# Design review: a minibinder for the TTHB210-like domain-containing protein

The target was the TTHB210-like domain-containing protein from Thermus thermophilus.

Target sequence: MNVSEALKGALPNFIPGLGTLYVDPSTLPEGPFLAYDRAGNLVKVVFMVPLKKLNESHKYVDIGTKTLRALGITRIDHVNLIPSGPHPGVSEPHYHIELVLVSVDQERKVLEGEPY

Starting binder sequence: GSARKFYEYFSNFKNLSDESLKEIFRANGLSDEVFEEAKKDAKEIAKKYKDDDERSEAIKKVAEEAKKKYGLSEDQYKRLILLVFFLVNFKYN

The two are predicted to dock like this:
């Protein structure tokens, strides 16, 4: 589901550094989110993982494998781990775990900014 | 950077009028009656739960109840989950 379309433009369709976001609403807030560039190409798969779940009692194994397989994606260029403080809509400190499908330079170019 | 723009966009959602929110619900195939029920439920969830997992479970439960009550499609049900999530976390939080 396109997040901006569902909100009828209350959120811009393209967000610099993040792209155009698609999500299954049943997975909110953690995702996965699919981030597209302006040309409609998938750039990255993003998870919002609460910091409190990054401890000895929780394991994140094979992150994104189901999503990548469903999309026919066979390789990841690089992974970003980006800490983020609490902000509206995500009340807890969290990490963005990003499975990026394009080069670092291409990511910045096609998303028109830094994701952090 | 993108974090500052992120906050600006979500802050604008908080300031939407009830009439603007009804227009958003209608555009998602959801009646004014569904909106009024979603508004009531979102306020109760935001007040009762502060934990993200508990909020997510409560949001799914009220959307499931509305799906049955109003005969919503799977697409309308998922749209309702997203809209209630935004009401809880960005409007009434």
């Amino acid at each position: 589901m396109n997040v901006s379309e569902a909100l009828k433009g209350a959120l811009p369709n393209f967000i610099p550094g993040l792209g155009t976001l698609y999500v299954d609403p049943s997975t909110l807030p953690e995702g996965p989110f699919l981030a597209y560039d302006r040309a409609g190409n998938l750039v990255k798969v993003v998870f919002m993982v609460p910091l409190k779940k990054l401890n000895e009692s929780h394991k994140y194994v094979d992150i994104g494998t189901k999503t990548l397989r469903a999309l026919g994606i066979t390789r990841i260029d690089h992974v970003n781990l980006i800490p983020s403080g609490p902000h509206p809509g995500v009340s807890e400190p969290h990490y963005h775990i990003e499975l990026v499908l394009v080069s670092v330079d291409q990511e910045r170019k096609v998303l028109e900014g830094e994701p952090y | 950077g993108s974090a500052r723009k992120f906050y600006e966009y979500f802050s604008n959602f908080k300031n939407l009028s009830d009439e603007s929110l009804k227009e958003i619900f209608r555009a998602n195939g959801l009646s004014d009656e569904v909106f009024e029920e979603a508004k009531k439920d979102a306020k109760e969830i935001a007040k009762k739960y502060k934990d993200d997992d508990e909020r997510s479970e409560a949001i799914k439960k009220v959307a499931e109840e509305a799906k049955k009550k109003y005969g919503l499609s799977e697409d309308q049900y998922k749209r309702l989950i997203l809209l209630v999530f935004f009401l809880v976390n960005f409007k009434y939080n």

All structures and outcomes below were computational predictions, and none came from an experiment.

## Round 1: tyrosine 7 to valine, asparagine 28 to glycine, phenylalanine 86 to tyrosine

This variant was predicted to bind much worse than its parent, the starting design. In the parent binder, Tyr7 lay against target His87, Asn28 hydrogen-bonded to the backbone of target Ala6, and Phe86 covered target Val3 and Leu7. The variant could not be placed reliably, leaving the cause unresolved.

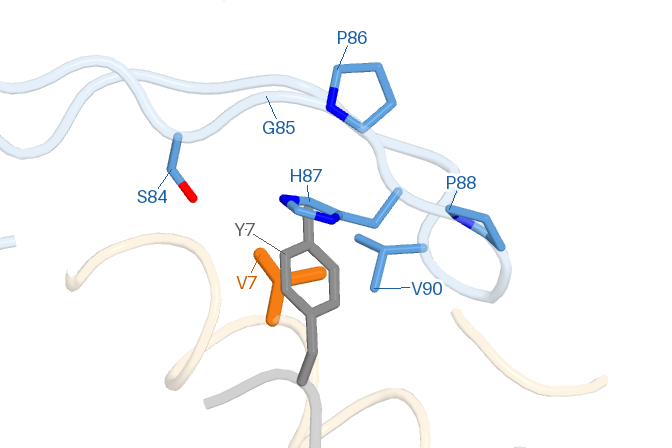
Tyrosine 7 to valine near target His87 and Pro88, with the old side chain gray, the new one orange and target residues blue. Each close-up shows one of several predicted models, with close polar atoms joined by dashes; the text goes by what most predictions agree on, which may be fewer bonds.

## Round 2: isoleucine 24 to methionine, aspartate 52 to glycine, isoleucine 81 to tyrosine

These replacements underperformed the parent in silico. Met24 still touched target Leu7 and Lys8, but Gly52 gave up a hydrogen bond to target Ser91. Tyr81 reached target Ser26, while binder Ser56 and Lys60 lost hydrogen bonds to the nearby target backbone. The added packing may not have repaid those losses.

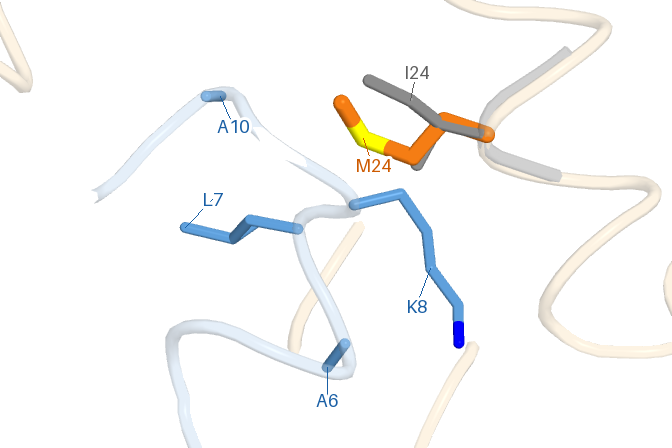
Isoleucine 24 to methionine beside target Leu7 and Lys8.

## Round 3: aspartate 75 to isoleucine, isoleucine 81 to methionine, phenylalanine 90 to histidine

Predicted binding diminished sharply. The smaller, more polar His90 kept target Gly89 but lost target Pro88, and Met81 added target Ser26. Ile75 only grazed the target, possibly leaving a hydrophobic group exposed. These modest changes did not explain so large a decline.

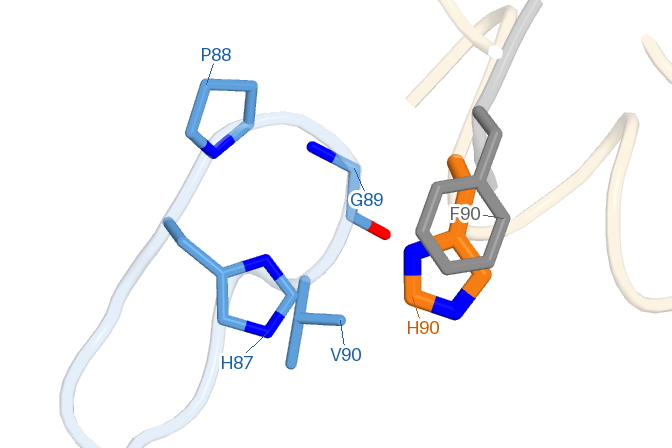
Phenylalanine 90 to histidine beside target Pro88 and Gly89.

## Round 4: aspartate 53 to phenylalanine, aspartate 75 to glutamate, leucine 82 to tyrosine

The result was expected to be a much weaker binder. Phe53 traded a salt bridge with target Lys53 for broader packing, and Glu75 made no lasting contact. Tyr82 hydrogen-bonded to the backbone of target Val3, which binder Phe86 no longer touched. A bulky, polar ring may have suited this hydrophobic patch poorly.

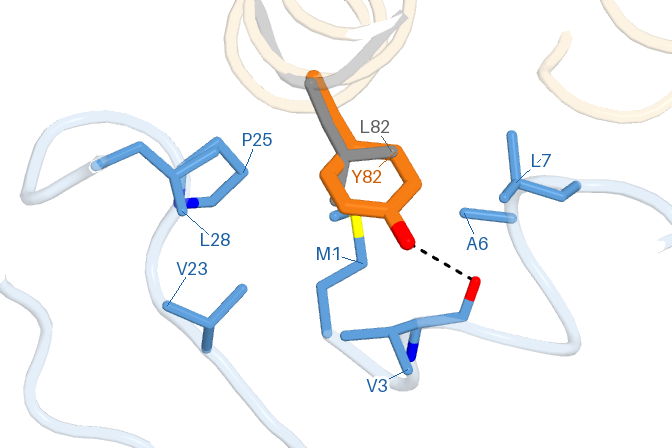
Leucine 82 to tyrosine among target Val3, Leu7 and Pro25.

## Round 5: lysine 5 to proline, phenylalanine 10 to methionine, lysine 78 to leucine

This combination was predicted to bind better and became the parent. Leu78 surrendered a salt bridge with target Asp24 but stayed against target Pro25, whose nonpolar ring plausibly suited leucine. Met10 preserved the contact with target Leu11. Pro5 had no stable partner but sat at the start of helix 1, where proline is generally tolerated. No replacement could be credited alone.

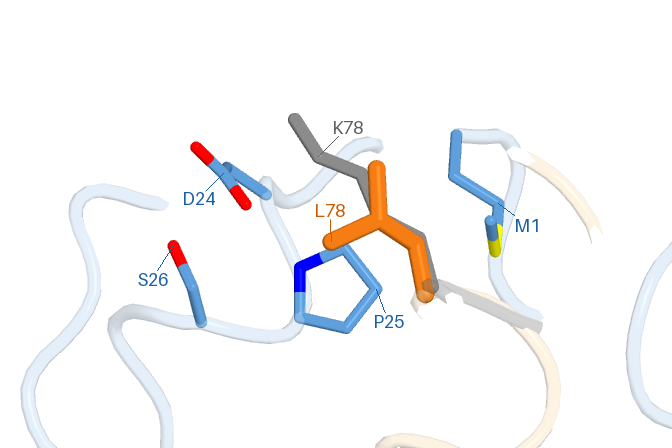
Lysine 78 to leucine beside target Asp24 and Pro25.

## Round 6: aspartate 41 to lysine, serine 56 to arginine, phenylalanine 85 to tryptophan

Together these were expected to enhance affinity, and all three were carried into the new parent. Trp85 offered target Leu28 and Pro29 a larger ring, and binder Tyr7 gained target Tyr116. That packing may have offset the drawbacks of Arg56, which lost a hydrogen bond to the target's Leu28 backbone and approached its like-charged Lys53. Lys41 made no consistent contact.

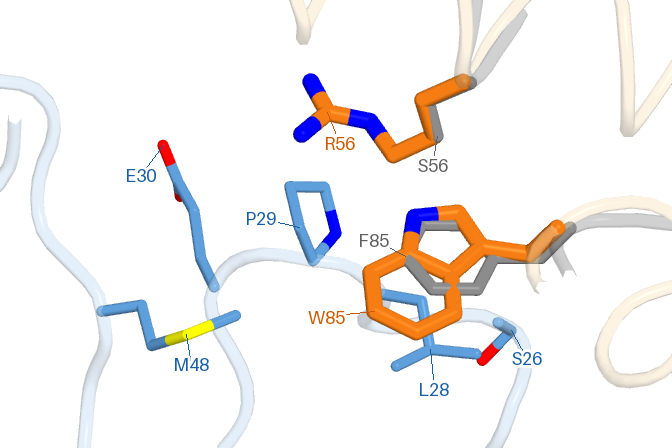
Phenylalanine 85 to tryptophan and serine 56 to arginine near target Leu28, Pro29 and Glu30.

## Round 7: tyrosine 7 to arginine, phenylalanine 13 to leucine, asparagine 28 to methionine

The variant greatly underperformed the new parent in silico. Parent Tyr7 and Asn28 had hydrogen-bonded to target His87 and Ala6, respectively, while Phe13 was marginal. As in round 1, replacing both left no dependable binding geometry, suggesting that at least one helped position the binder.

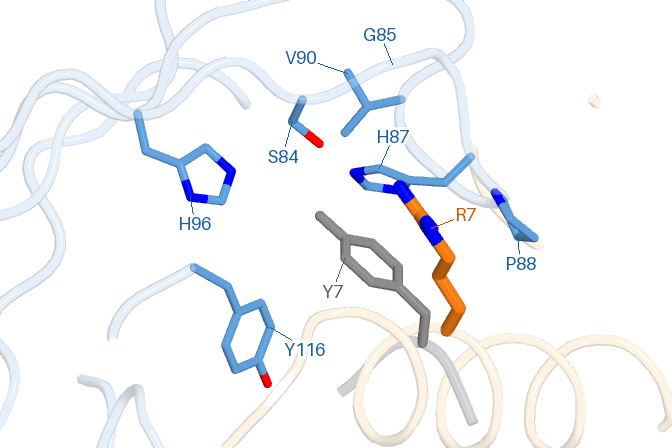
Tyrosine 7 to arginine near target His87 and Tyr116.

## Round 8: alanine 27 to proline, leucine 78 to glutamate, asparagine 93 to alanine

Much worse binding was predicted. Glu78 put negative charge beside target Asp24, and Pro27, though still touching target Lys8, may have strained helix 2. Ala93 lost only faint contacts. The binder shifted, and its Arg4 and Pro5 left target Tyr116.

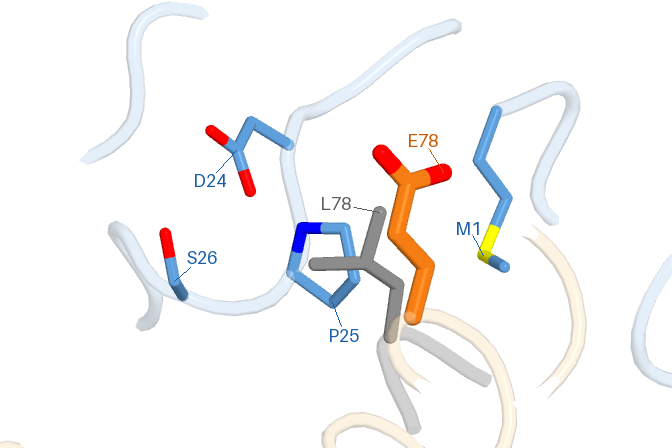
Leucine 78 to glutamate beside target Asp24 and Pro25.

## Round 9: proline 5 to histidine, tryptophan 85 to methionine, asparagine 93 to histidine

These replacements were expected to reduce affinity substantially. His5 kept target Pro16 but lost target Tyr116, while His93 reached target Gly89. Met85 still met target Leu28 and Pro29, although a flexible chain probably covered them less well than a broad ring.

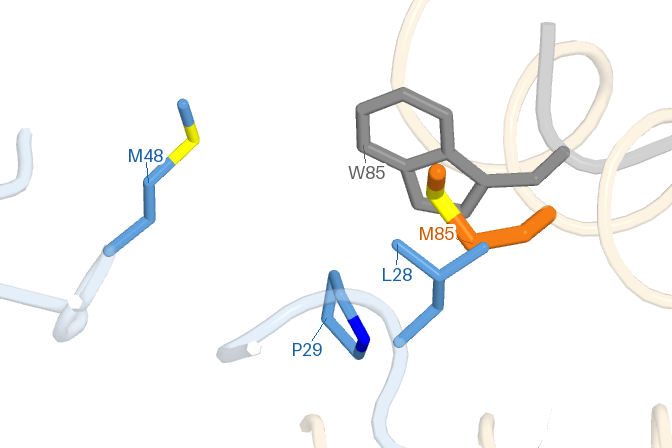
Tryptophan 85 to methionine beside target Leu28 and Pro29.

## Round 10: phenylalanine 6 to glutamate, leucine 78 to arginine, asparagine 93 to histidine

This design was predicted to bind far worse. Glu6 hydrogen-bonded to target His96 but abandoned target Leu11, Ile15 and Tyr116. Arg78 formed a salt bridge with target Asp24, and His93 touched target Pro88. The new polar contacts apparently could not replace the hydrophobic packing.

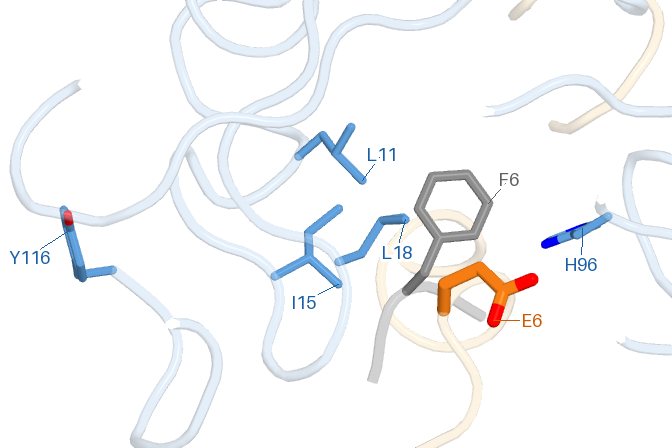
Phenylalanine 6 to glutamate among target Leu11, Ile15, Leu18 and His96.

## Round 11: arginine 4 to asparagine, tyrosine 7 to phenylalanine, leucine 78 to lysine

A weaker binder was expected from this set. Asn4 lost target Tyr116, and Phe7, lacking the hydroxyl, touched target His87 without a hydrogen bond. Lys78 stayed on target Pro25 without recovering its original salt bridge. Binder Phe6 also lost target Ile15 and Leu18, suggesting a loosened helix 1.

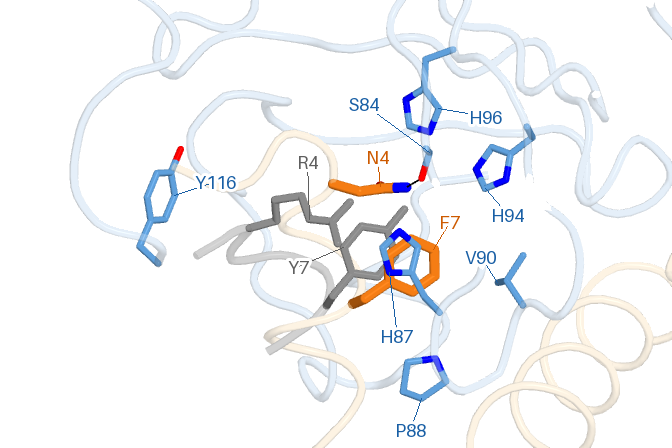
Tyrosine 7 to phenylalanine and arginine 4 to asparagine near target His87, His96 and Tyr116.

## Round 12: tyrosine 7 to phenylalanine, lysine 50 to tryptophan, phenylalanine 90 to leucine

In silico, the variant underperformed by a wide margin. Phe7 again lacked the hydrogen bond to target His87, and position 50 lost its backbone hydrogen bond to target Ser91. Leu90 added target Pro88. The steeper decline than in round 11 hinted that Phe7 was not the only cause.

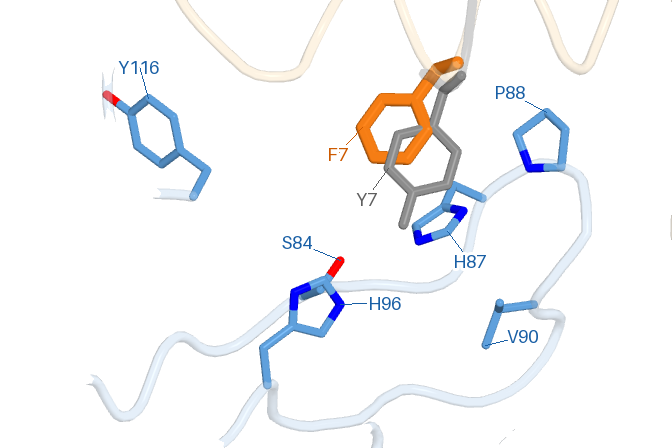
Tyrosine 7 to phenylalanine near target His87 and Tyr116.

## Round 13: tyrosine 7 to glutamate, arginine 56 to serine, isoleucine 81 to methionine

These changes were predicted to diminish binding. Ser56 restored its hydrogen bond to the backbone of target Leu28, and Met81 added target Ser26, but Glu7 only brushed target His87. Losing tyrosine's contacts may have outweighed both gains.

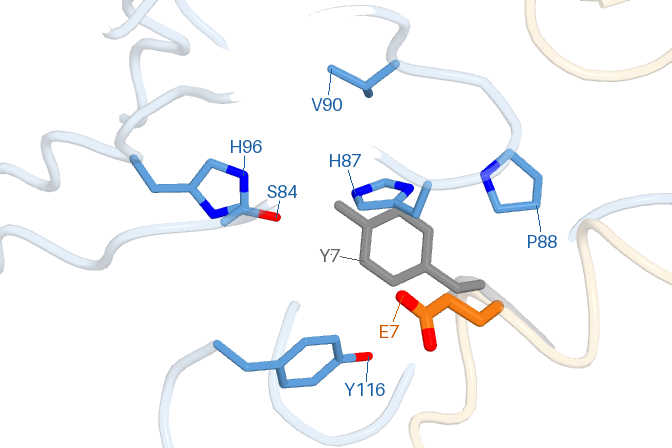
Tyrosine 7 to glutamate near target His87 and Tyr116.

## Round 14: phenylalanine 6 to leucine, tyrosine 9 to aspartate, alanine 27 to valine

Expected affinity was greatly reduced. Leu6 no longer reached target Ile15 or Leu18, and Asp9 lost target Leu11 and Ile15. Val27 remained against target Lys8. As in round 10, uncovering this hydrophobic patch was a likely cost.

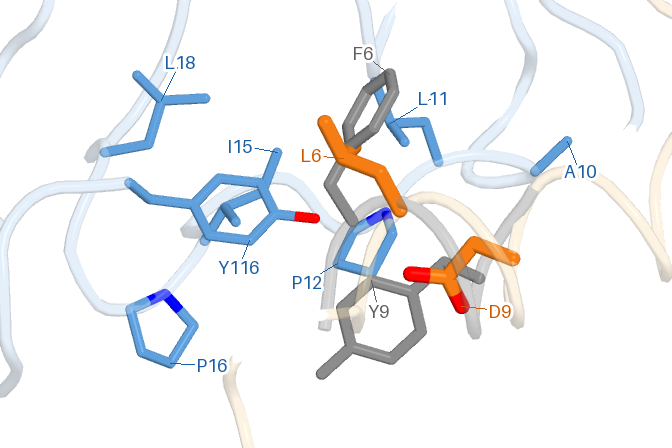
Phenylalanine 6 to leucine and tyrosine 9 to aspartate near target Leu11, Pro12, Ile15 and Leu18.

## Round 15: arginine 4 to tyrosine, phenylalanine 6 to tyrosine, leucine 82 to isoleucine

The prediction was for much worse binding. Tyr4 and Tyr6 hydrogen-bonded to target Glu98 and His96, respectively, and Ile82 added target Val3 and Ala6. However, binder residues 4 to 7 all left target Tyr116, so the new bonds may have favored a poorer placement of helix 1.

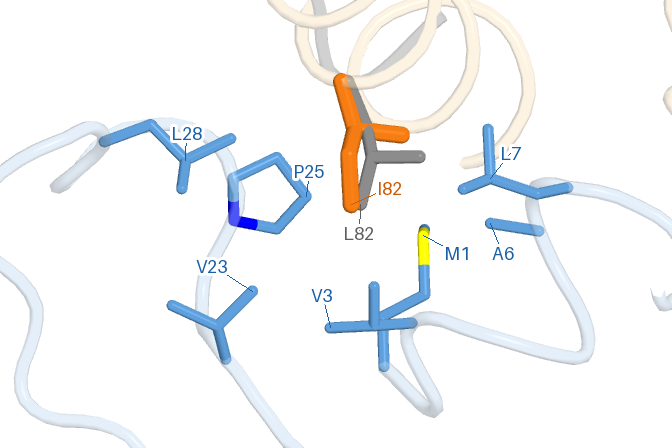
Leucine 82 to isoleucine among target Val3, Ala6, Pro25 and Leu28.

## Round 16: lysine 50 to arginine, arginine 79 to phenylalanine, isoleucine 81 to tryptophan

This variant was expected to be a far weaker binder. Phe79 forfeited the salt bridge with target Glu5, and Arg50 lost the backbone hydrogen bond to target Ser91. Trp81 reached target Ser26, as tyrosine and methionine had, again without an overall benefit.

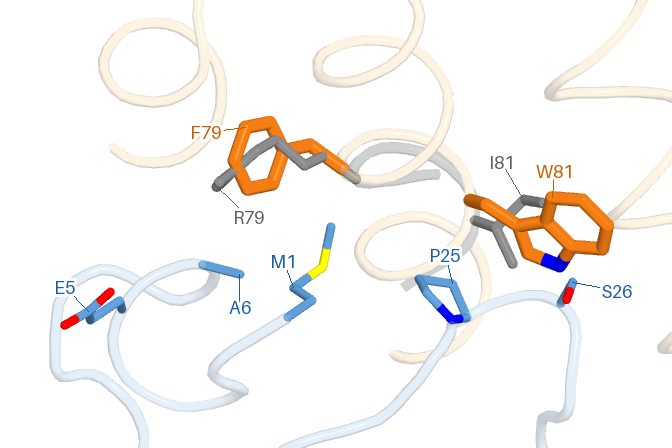
Arginine 79 to phenylalanine and isoleucine 81 to tryptophan near target Glu5, Pro25 and Ser26.

## Round 17: methionine 10 to phenylalanine, phenylalanine 90 to tyrosine, asparagine 93 to glutamine

The combination strongly underperformed in silico. Phe10 retained target Leu11, Tyr90 gained a hydrogen bond to the backbone of target Pro88, and Gln93 shed only slight contacts. Nothing local explained the result, although binder Arg4 and Pro5 again lost target Tyr116.

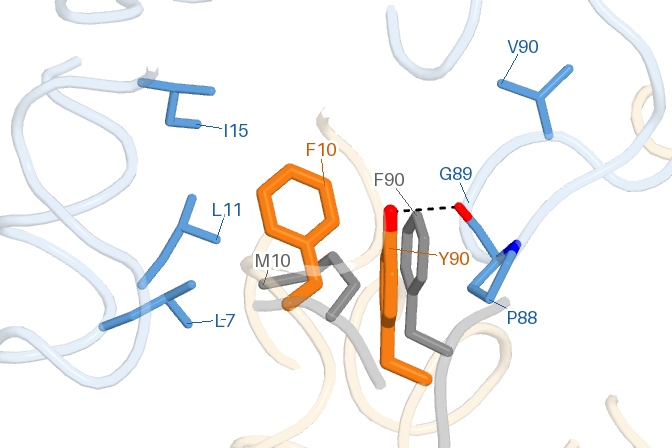
Phenylalanine 90 to tyrosine and methionine 10 to phenylalanine near target Leu11, Pro88 and Gly89.

## Round 18: leucine 78 to lysine, tryptophan 85 to phenylalanine, phenylalanine 86 to alanine

Binding was predicted to diminish steeply. Lys78 scarcely reached target Pro25, and Ala86 lost the packing against target Val3 and Leu7. Phe85 kept target Leu28 and Pro29 with a smaller ring. Together, the replacements probably removed too much of helix 5's hydrophobic face.

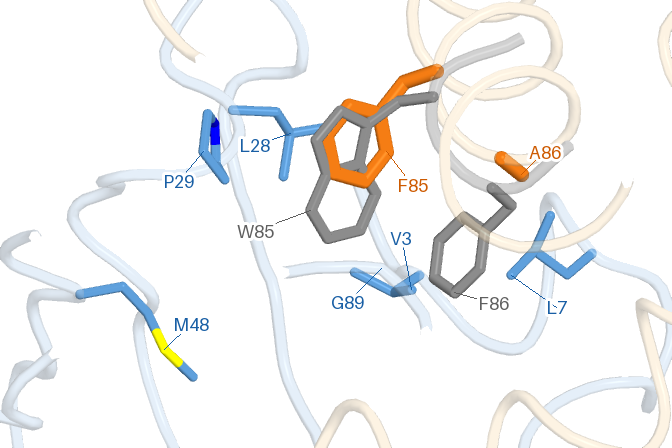
Tryptophan 85 to phenylalanine and phenylalanine 86 to alanine near target Val3, Leu7, Leu28 and Pro29.

## The replacements carried forward

The best design came from round 6 and was predicted to bind far better than the start. It carried Pro5, Met10, Lys41, Arg56, Leu78 and Trp85.

Final binder sequence: GSARPFYEYMSNFKNLSDESLKEIFRANGLSDEVFEEAKKKAKEIAKKYKDDDERREAIKKVAEEAKKKYGLSEDQYLRLILLVWFLVNFKYN

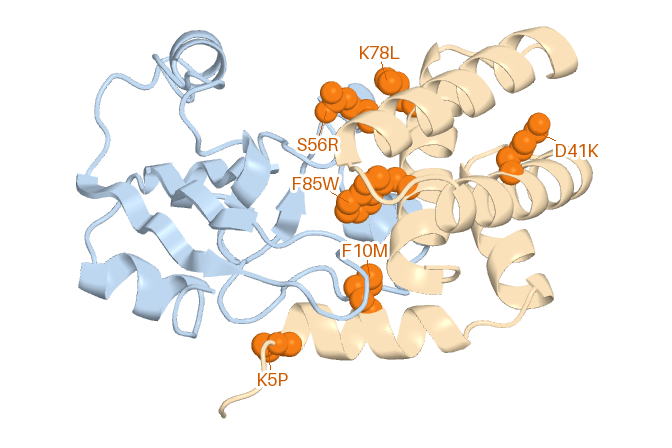
The final complex, with the target pale blue, the binder pale orange and side chains that differ from the start as orange spheres.

## What the target wanted from a binder

Because replacements always came in groups, preferences at individual positions remained inferences. On binder helix 1, the predictions favored aromatic Phe6 and Tyr9 over the patch around target Leu11 and Ile15, with Met10 alongside and Tyr7 offering both ring and hydroxyl to target His87. Contact between binder residues 4 to 7 and target Tyr116 often eroded in poorer designs.

On helix 5, they favored aliphatic Leu78, Ile81 and Leu82 around target Pro25, broad Trp85 on target Leu28 and Pro29, Phe86 on target Val3 and Leu7, and Phe90 on target Gly89. Favored polar links joined binder Arg79 to target Glu5, binder Asn28 to the target's Ala6 backbone, and the binder's Lys50 backbone to target Ser91.

The predictions argued against shrinking or charging the interface aromatics, placing an acid beside target Asp24, and putting large rings at binder positions 81 or 82. They generally favored preserving the packing of both helices over adding hydrogen bonds or salt bridges at its expense.